Student: The target is the ribonuclease VapC from Gammaproteobacteria: MLVDTDVLIWSFRGRESARAAIDEASPVALSIITYMELVQGVHNKVELQRLRASIRTQDWQIAGLTEEVGARATTYVEAYALSDGLGLADALIAATATLRGDALLTGNTRHYRCIPGLVLVSYVPD

The starting design is an 85-residue minibinder: SELRASFLRRLRRRLPEYGDGVEDLWDELSGPIEELEREARAEYEEIMRERAEEGDGDDDSMSLGLMLDDLFAKILERIRARIAQ

Folding the sequences together gives this model.
């Protein structure tokens, strides 16, 4: 399952419900967009190394940006940015999920409901 | 404890062949696990103290979750080593 940035942030802030939801989503993947957003949230190189170690130890896969991901995200932005406010990062994450055939675990299901063929798994912070 | 319950849930998923038996392994290793927990807490408190001294008052940092993942990995390694015996 592909895990969205917001769920991973909740988990890294120590929210048990997010940590449990990610464990249930195994095998876990995240977009490189999500990885870069997590890196922006660390404070120093020690935390960066811990983030990398956490991903490696848990055997999470980082899905890169391919030409096909870029092309599909472009199609989503053209179709949904004006009508639904679809953001660039969300379009790239959605394209990653649909090209992989993965469901997306997210707390922002309304951001993605416009995307055809994307299976959403909702996380609600308790 | 809430941490024990949470980690046991993850351990059962990571070691499905042991099911509820991971609880017995945890209890057998309670001394070493408590030491790992104390070390992780001390490191986390030092990090948060240094940030408070630097004027970085971000209570929503990822430090806690990253420390919990480190702690879980050490506990899992300890349990796997015990299983291999």
């Amino acid at each position: 399952m592909l895990v969205d940035t917001d769920v991973l942030i909740w988990s890294f802030r120590g929210r048990e419900s997010a940590r449990a939801a990610i464990d249930e989503a195994s095998p876990v993947a995240l977009s490189i967009i999500t990885y870069m957003e997590l890196v922006q949230g660390v404070h120093n190189k020690v935390e960066l190394q811990r983030l990398r170690a956490s991903i490696r130890t848990q055997d999470w896969q980082i899905a890169g940006l391919t030409e096909e991901v870029g092309a599909r995200a472009t199609t989503y932005v053209e179709a949904y940015a004006l009508s639904d406010g679809l953001g660039l990062a969300d379009a790239l994450i959605a394209a990653t999920a649909t090209l992989r055939g993965d469901a997306l675990l997210t707390g922002n299901t309304r951001h993605y409901r416009c995307i055809p063929g994307l299976v959403l798994v909702s996380y609600v912070p308790d | 404890s809430e941490l024990r319950a949470s980690f046991l849930r993850r351990l059962r998923r990571r070691l499905p062949e042991y099911g509820d038996g991971v609880e017995d392994l945890w209890d057998e290793l309670s001394g070493p696990i408590e030491e790992l927990e104390r070390e992780a807490r001390a490191e986390y408190e030092e990090i948060m103290r240094e940030r408070a001294e630097e004027g970085d008052g971000d209570d929503d940092s990822m430090s806690l979750g990253l420390m919990l993942d480190d702690l879980f990995a050490k506990i899992l390694e300890r349990i796997r080593a015990r299983i291999a015996q």

Where do they meet?

Tutor: On a mostly helical surface of the target, where hydrophobic F12, L38, V42 and L51 lie among charged residues such as R13, R19, D23, E47 and R50. The binder's third helix supplies much of the contact, helped by the loop before it and the other two helices. All structures and effects here come from comparing computed models, and none is measured. Each variant is judged against the template, the best design so far.

Student: What does D56E/S61T/M62A do?

Tutor: Predicted affinity falls, and the model finds no reliable placement for the binder. Loop residues D56 and S61 make little or no contact, but M62, in helix 3, rests against target F12, L38, G41 and V42. Alanine probably leaves that hydrophobic patch uncovered, though the mutations aren't tested separately.

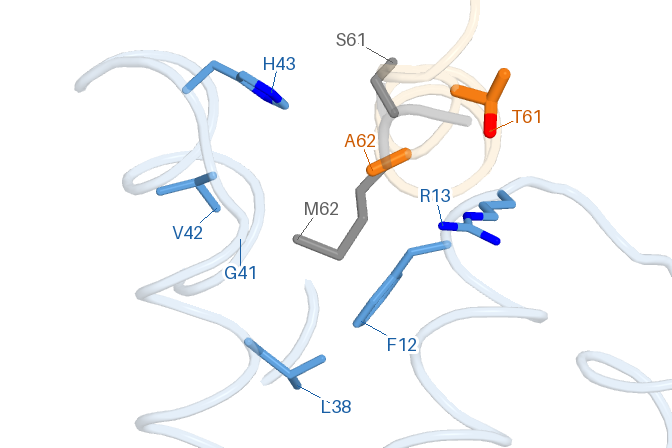
M62A and S61T near target F12, L38, V42 and H43, with old side chains gray, new ones orange and target residues blue. Dashes in these pictures mark polar contacts in a single prediction; a bond that most other predictions lack is treated as absent in the text.

Student: And R14F/D56F/L66R?

Tutor: It is predicted to bind much more weakly, with no dependable pose. R14, in helix 1, only grazes target T57, whereas L66, in helix 3, nestles against target F12, E47, R50 and L51. Arginine there would bring a positive charge into greasy surroundings beside R50, making it the likeliest cause.

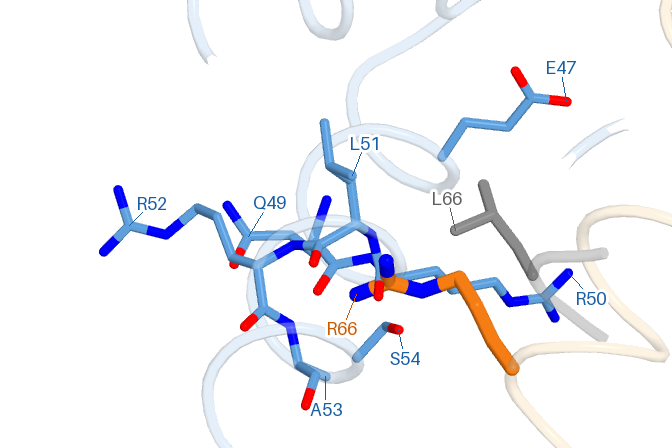
L66R laid onto the template's pose, near target E47, R50 and L51.

Student: How about D56I/L64Q/D70E?

Tutor: Predicted binding is essentially unchanged. I56 stays clear of the target. In helix 3, Q64 lies against target G14 as leucine does, and E70 adds a salt bridge to target R50 without a net benefit.

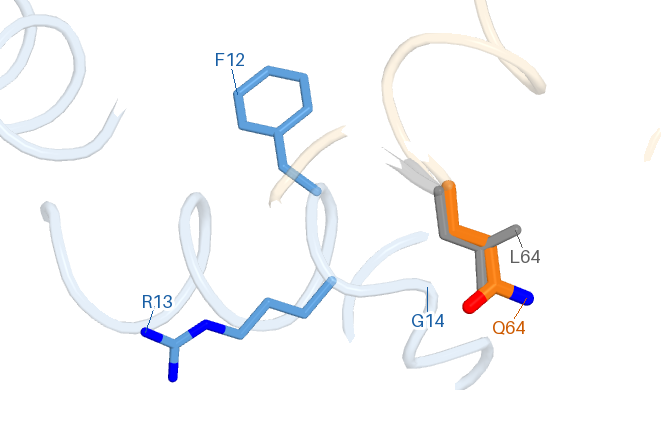
L64Q beside target F12, R13 and G14.

Student: What happens with R10E/S61I?

Tutor: Predicted affinity drops sharply, and the pose becomes uncertain. In helix 1, R10 forms a salt bridge with target D23 and a hydrogen bond with Q58. Glutamate could repel D23, although isoleucine might also disturb the loop at 61.

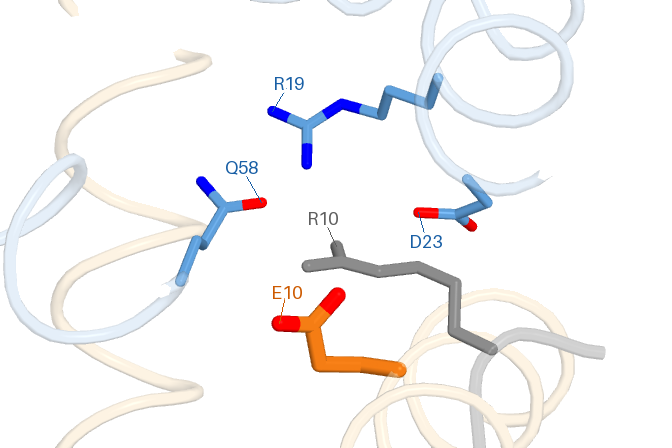
R10E with target R19, D23 and Q58.

Student: What about S6A/R51K/L68Y?

Tutor: Predicted affinity holds about level. Helix 1 loses S6's hydrogen bond to target E16, helix 2 loses R51's salt bridge to target E47, and position 68 in helix 3 leaves target R19. Binder R10 also releases target D23 and Q58, while D70 settles against target R50. The lost contacts appear individually modest or replaceable.

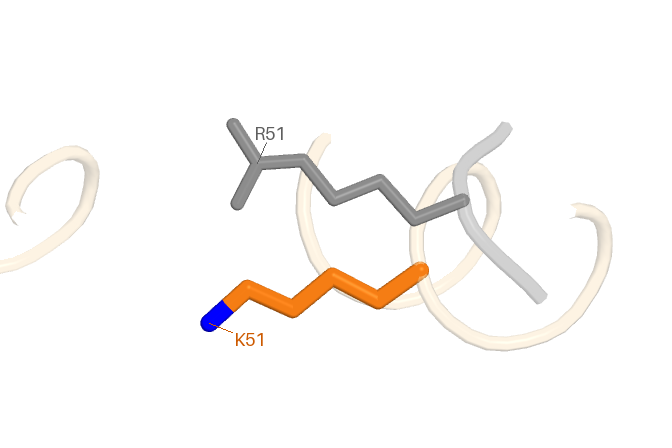
R51K, with the old binder laid onto the new pose and no target residue close enough to draw.

Student: And S61A/G65D/D69G?

Tutor: Predicted binding is greatly reduced, with no convincing pose. Besides altering the loop, this changes two closely engaged helix 3 residues. G65 hydrogen-bonds through its backbone to target R19 and the backbone of F12, an approach that probably leaves no room for aspartate. D69 forms a salt bridge with target R19 and hydrogen bonds with S54 and Q58, which a glycine's missing side chain cannot supply.

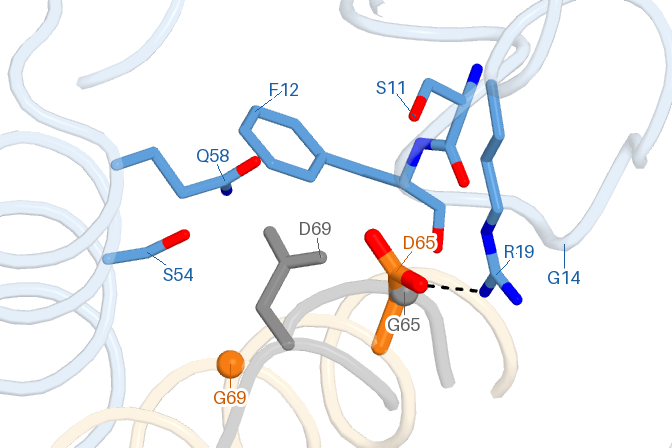
G65D and D69G among target F12, R19, S54 and Q58.

Student: How does R10M/D60E/S63Q fare?

Tutor: There is no appreciable change in predicted affinity. M10 gives up arginine's contacts, E60 in the loop trades a backbone hydrogen bond to target R13 for a salt bridge, and Q63 in helix 3 hydrogen-bonds to target R50 as well as E47. Gains and losses may cancel, but position 10 evidently need not be positive.

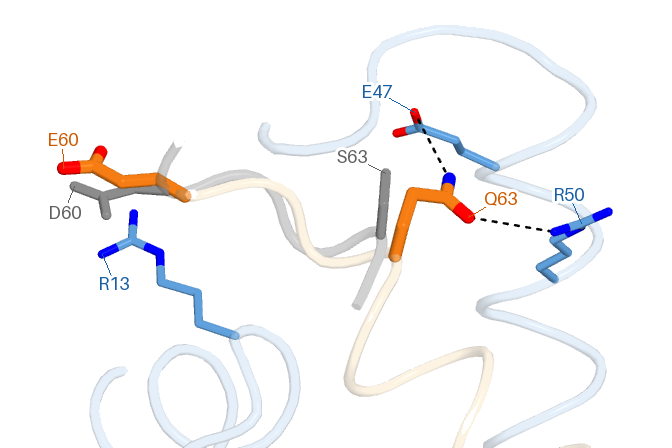
S63Q and D60E with target R13, E47 and R50.

Student: What does R14K/I47M/L66R give?

Tutor: A large decrease in predicted affinity, and no trustworthy pose. The first two mutations are conservative and sit at the margin, where I47 of helix 2 just brushes target R50. L66R recurs with different partners, strengthening the suspicion that arginine doesn't suit the site by target F12 and L51.

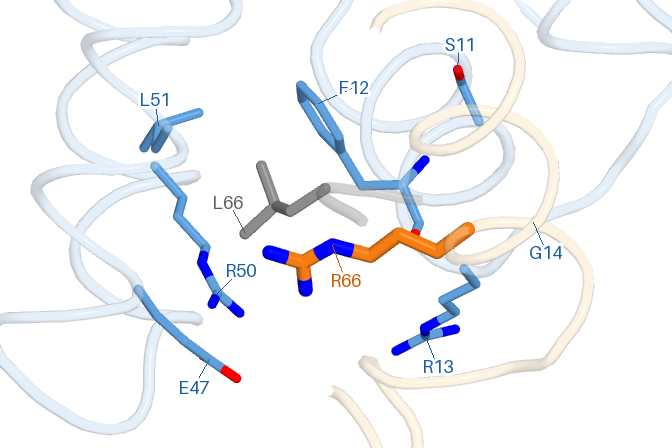
L66R laid onto the template's pose, near target F12, E47, R50 and L51.

Student: And S6A/L11F, both in helix 1?

Tutor: Predicted binding stays much the same. A6 loses the hydrogen bond to target E16, again tolerably, and position 11 has no lasting target contact with either residue. Binder R9 picks up a salt bridge to target D23 as R10 and R13 loosen against it, suggesting these arginines can cover for one another.

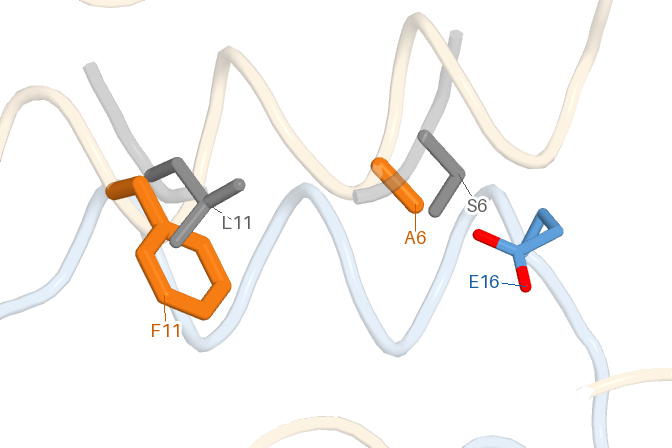
S6A and L11F, with target E16.

Student: What about D59E/D60E/L66F?

Tutor: Predicted affinity rises substantially, and this becomes the template. F66 meets the same target residues as leucine, F12, E47, R50 and L51, but its larger ring plausibly fills the space better. In the loop, E59 has no steady contact and E60 forms a salt bridge with target R13. Binder I47 also closes onto target R50. Since D60E appears earlier without a net gain, F66 is the leading explanation, though it isn't isolated.

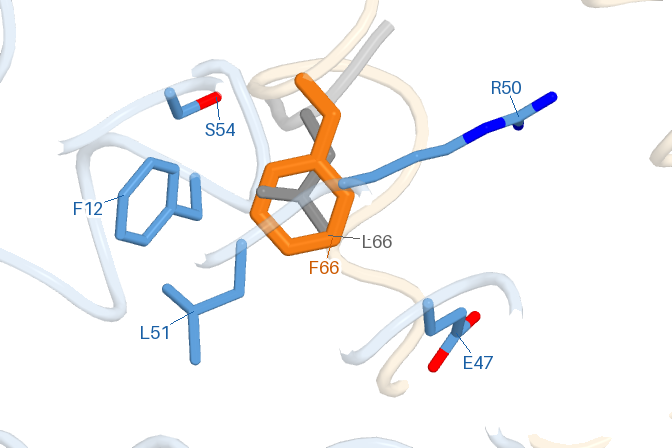
L66F among target F12, E47, R50 and L51.

Student: And D24R/G55D/D69S?

Tutor: This variant is predicted to bind far more weakly, and its placement is unresolved. D24 in helix 2 and G55 in the loop don't engage the target, though they could affect the fold. Serine at 69 is shorter than aspartate and uncharged, so the likely loss is the network with target R19, S54 and Q58.

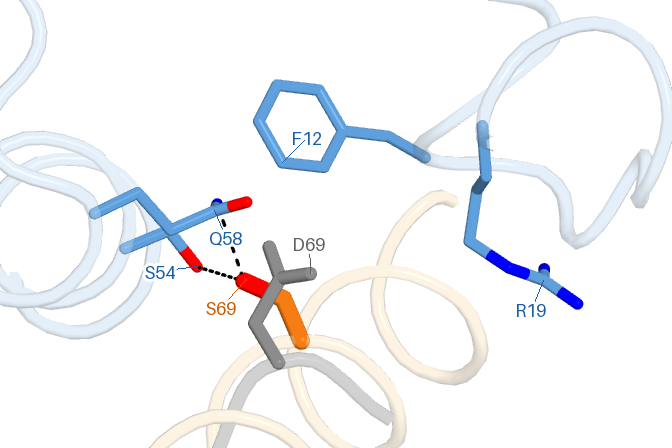
D69S with target R19, S54 and Q58.

Student: What comes of S6G/S63E/F66S?

Tutor: Predicted affinity decreases steeply. S66 keeps only target R50, losing F12, E47 and L51, which probably leaves a cavity. E63 gains a salt bridge with target R50 but puts its negative charge near E47. G6 drops the bond to target E16 and may loosen helix 1.

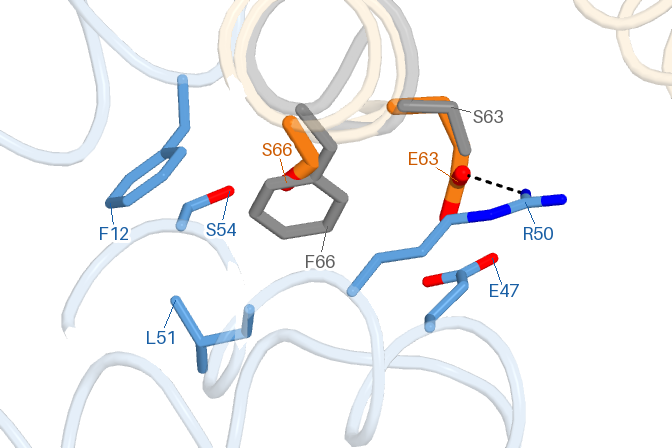
F66S and S63E near target F12, E47, R50 and L51.

Student: How about D58L/L68W?

Tutor: Predicted binding is strongly reduced. Loop position 58 stays off the target, and W68 lies against target R19 as leucine does. Target V42 shifts its contact from binder M62 to F66, but such small rearrangements don't explain so large a loss.

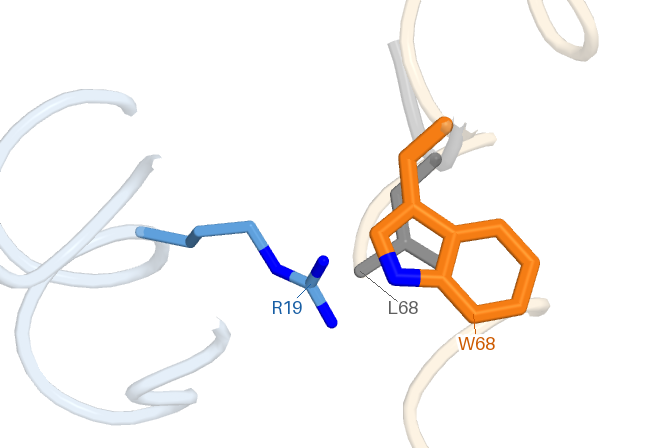
L68W beside target R19.

Student: And E43Q/E60V/M62S?

Tutor: Predicted affinity falls a long way, with no credible pose. Neutralizing E43 in helix 2 and E60 in the loop removes the charges that pair with target R50 and R13. Small, polar serine also seems a poor substitute for M62 against target F12 and V42, echoing the variant with alanine there.

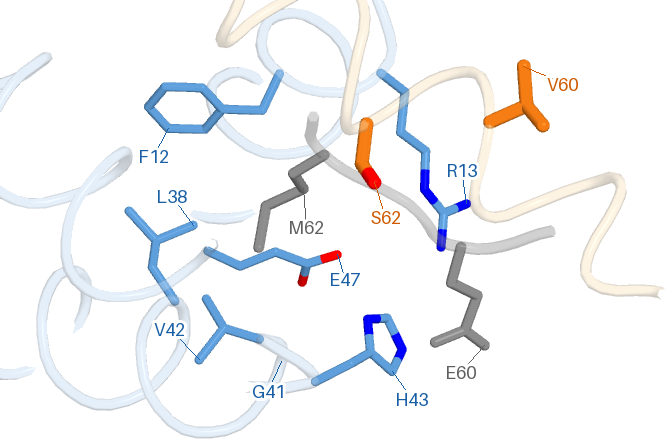
M62S and E60V near target F12, R13, V42 and H43.

Student: What does E34A/D56H do?

Tutor: Predicted affinity increases, and both mutations enter the template. H56 reaches from the loop to lie against target H43, which aspartate doesn't engage. A34 is away from the interface and may favor helix 2. Binder E43 also leans on target R50, while E60's salt bridge and S63's hydrogen bond disappear, so the source of the gain is uncertain.

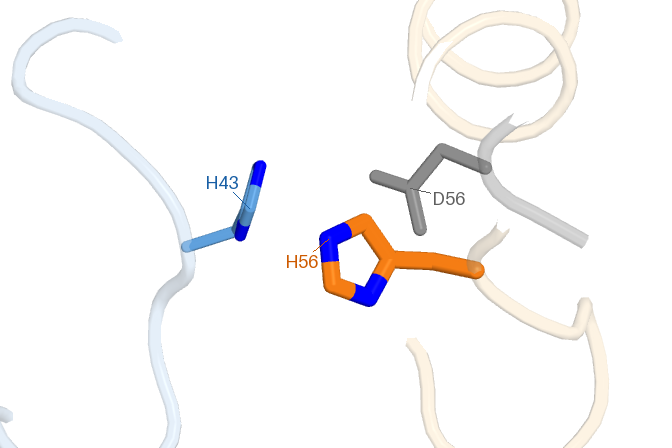
D56H beside target H43.

Student: What about R10M/D58P/L64Y?

Tutor: It is predicted to bind more tightly and becomes the template. M10 only skims the target, giving up the bonds to D23 and Q58 but removing a positive charge near R19. Y64 offers target G14 a broad ring, and P58 may stiffen the loop without touching the target. Binder R14 gains a hydrogen bond to the backbone of target T57, while S6 and R9 release target E16. R10M brings no net gain earlier, so its share is unclear.

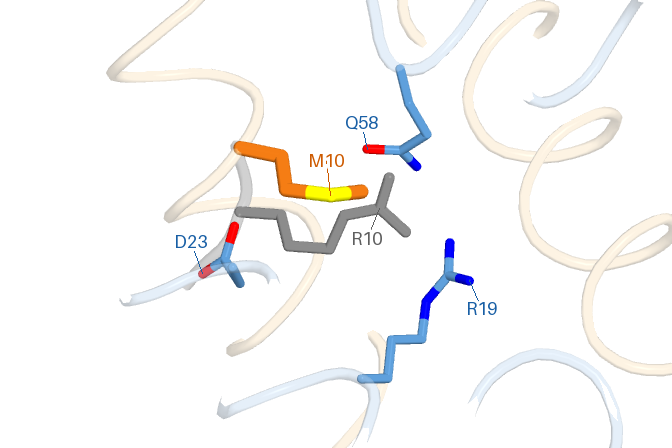
R10M with target R19, D23 and Q58.

Student: And R13K/I47Y/Y64F?

Tutor: Predicted affinity barely moves, so the template stays. In helix 1, K13 preserves arginine's salt bridge to target D23. Y47 adds hydrogen bonds to target N44 and E47, while binder R51 loses one to target H43. F64 still covers target G14, suggesting tyrosine's hydroxyl is dispensable.

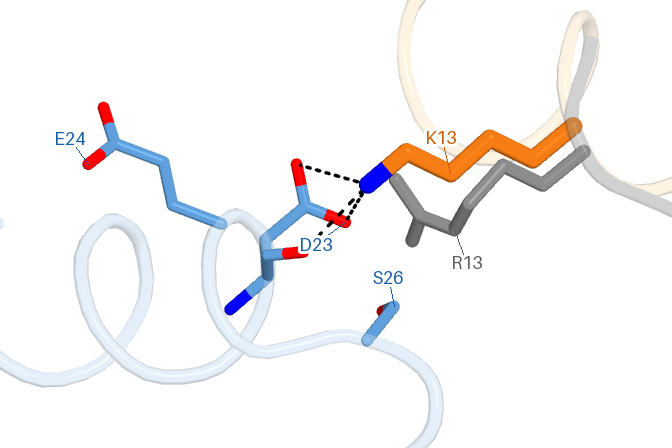
R13K near target D23, E24 and S26.

Student: How does E59P/Y64L/F66D turn out?

Tutor: Predicted binding is severely reduced, and no pose is dependable. Proline may distort the loop, and Y64L merely restores the starting residue. F66D is the main suspect, since it replaces a ring against target F12 and L51 with a small, negative side chain near E47.

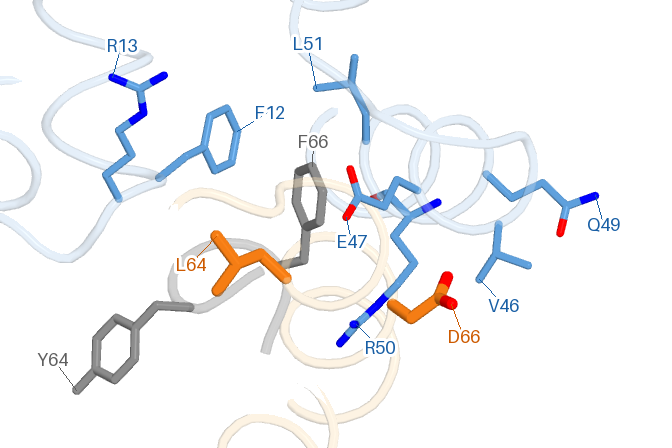
F66D and Y64L laid onto the template's pose, near target F12, E47, R50 and L51.

Student: And R13V/E59F/F72D?

Tutor: It is predicted to bind much more weakly. V13 loses the salt bridge to target D23 and the contact with S26, and F59 finds no partner. D72 gains a salt bridge to target R19, but F72 hardly touches the target and may instead support helix 3 within the binder's core, a job aspartate would do poorly.

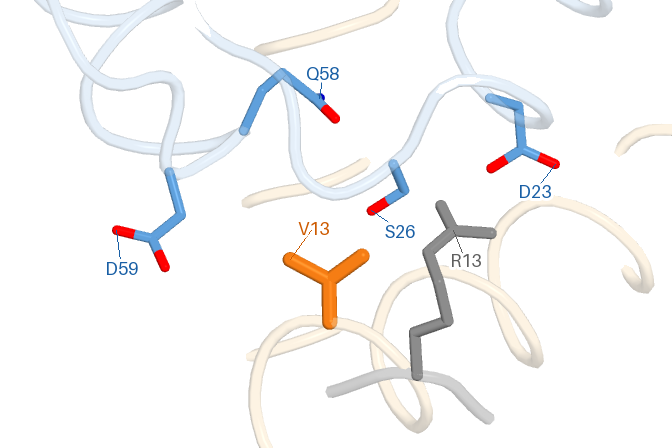
R13V near target D23, S26 and Q58.

Student: Which design is best overall?

Tutor: The one carrying R10M/E34A/D56H/D58P/D59E/D60E/L64Y/L66F. It has a confidently modelled interface and is predicted to bind far more tightly than the start: SELRASFLRMLRRRLPEYGDGVEDLWDELSGPIAELEREARAEYEEIMRERAEEGHGPEESMSYGFMLDDLFAKILERIRARIAQ

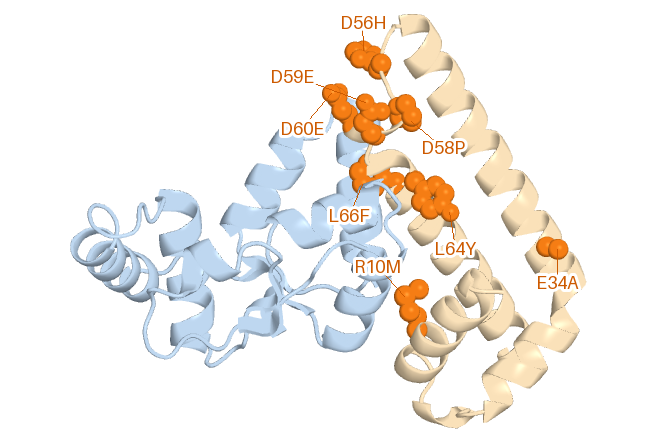
The final complex, with the target pale blue, the binder pale orange and side chains that differ from the start as orange spheres.

Student: So what does this target want from a binder?

Tutor: The predictions favor an interface centered on helix 3, bearing in mind that mutations always come in groups. They favor a long hydrophobic side chain at 62 against target F12, L38, G41 and V42, and a large one at 66, preferably phenylalanine, against F12 and L51. Glycine at 65 appears to let the backbone approach target F12, while aspartate at 69 ties together target R19, S54 and Q58.

Around that center, they favor a positive residue at binder position 13 for target D23. Position 64 is permissive, with an aromatic ring in the best design, and extra peripheral salt bridges or hydrogen bonds don't reliably help.

The predictions argue against small residues at 62, charged or small polar ones at 66, and replacing G65 or D69. Glutamate at 10, tryptophan at 68, aspartate at 72 and changes to S61 also call for caution, since they appear only in variants with reduced predicted affinity.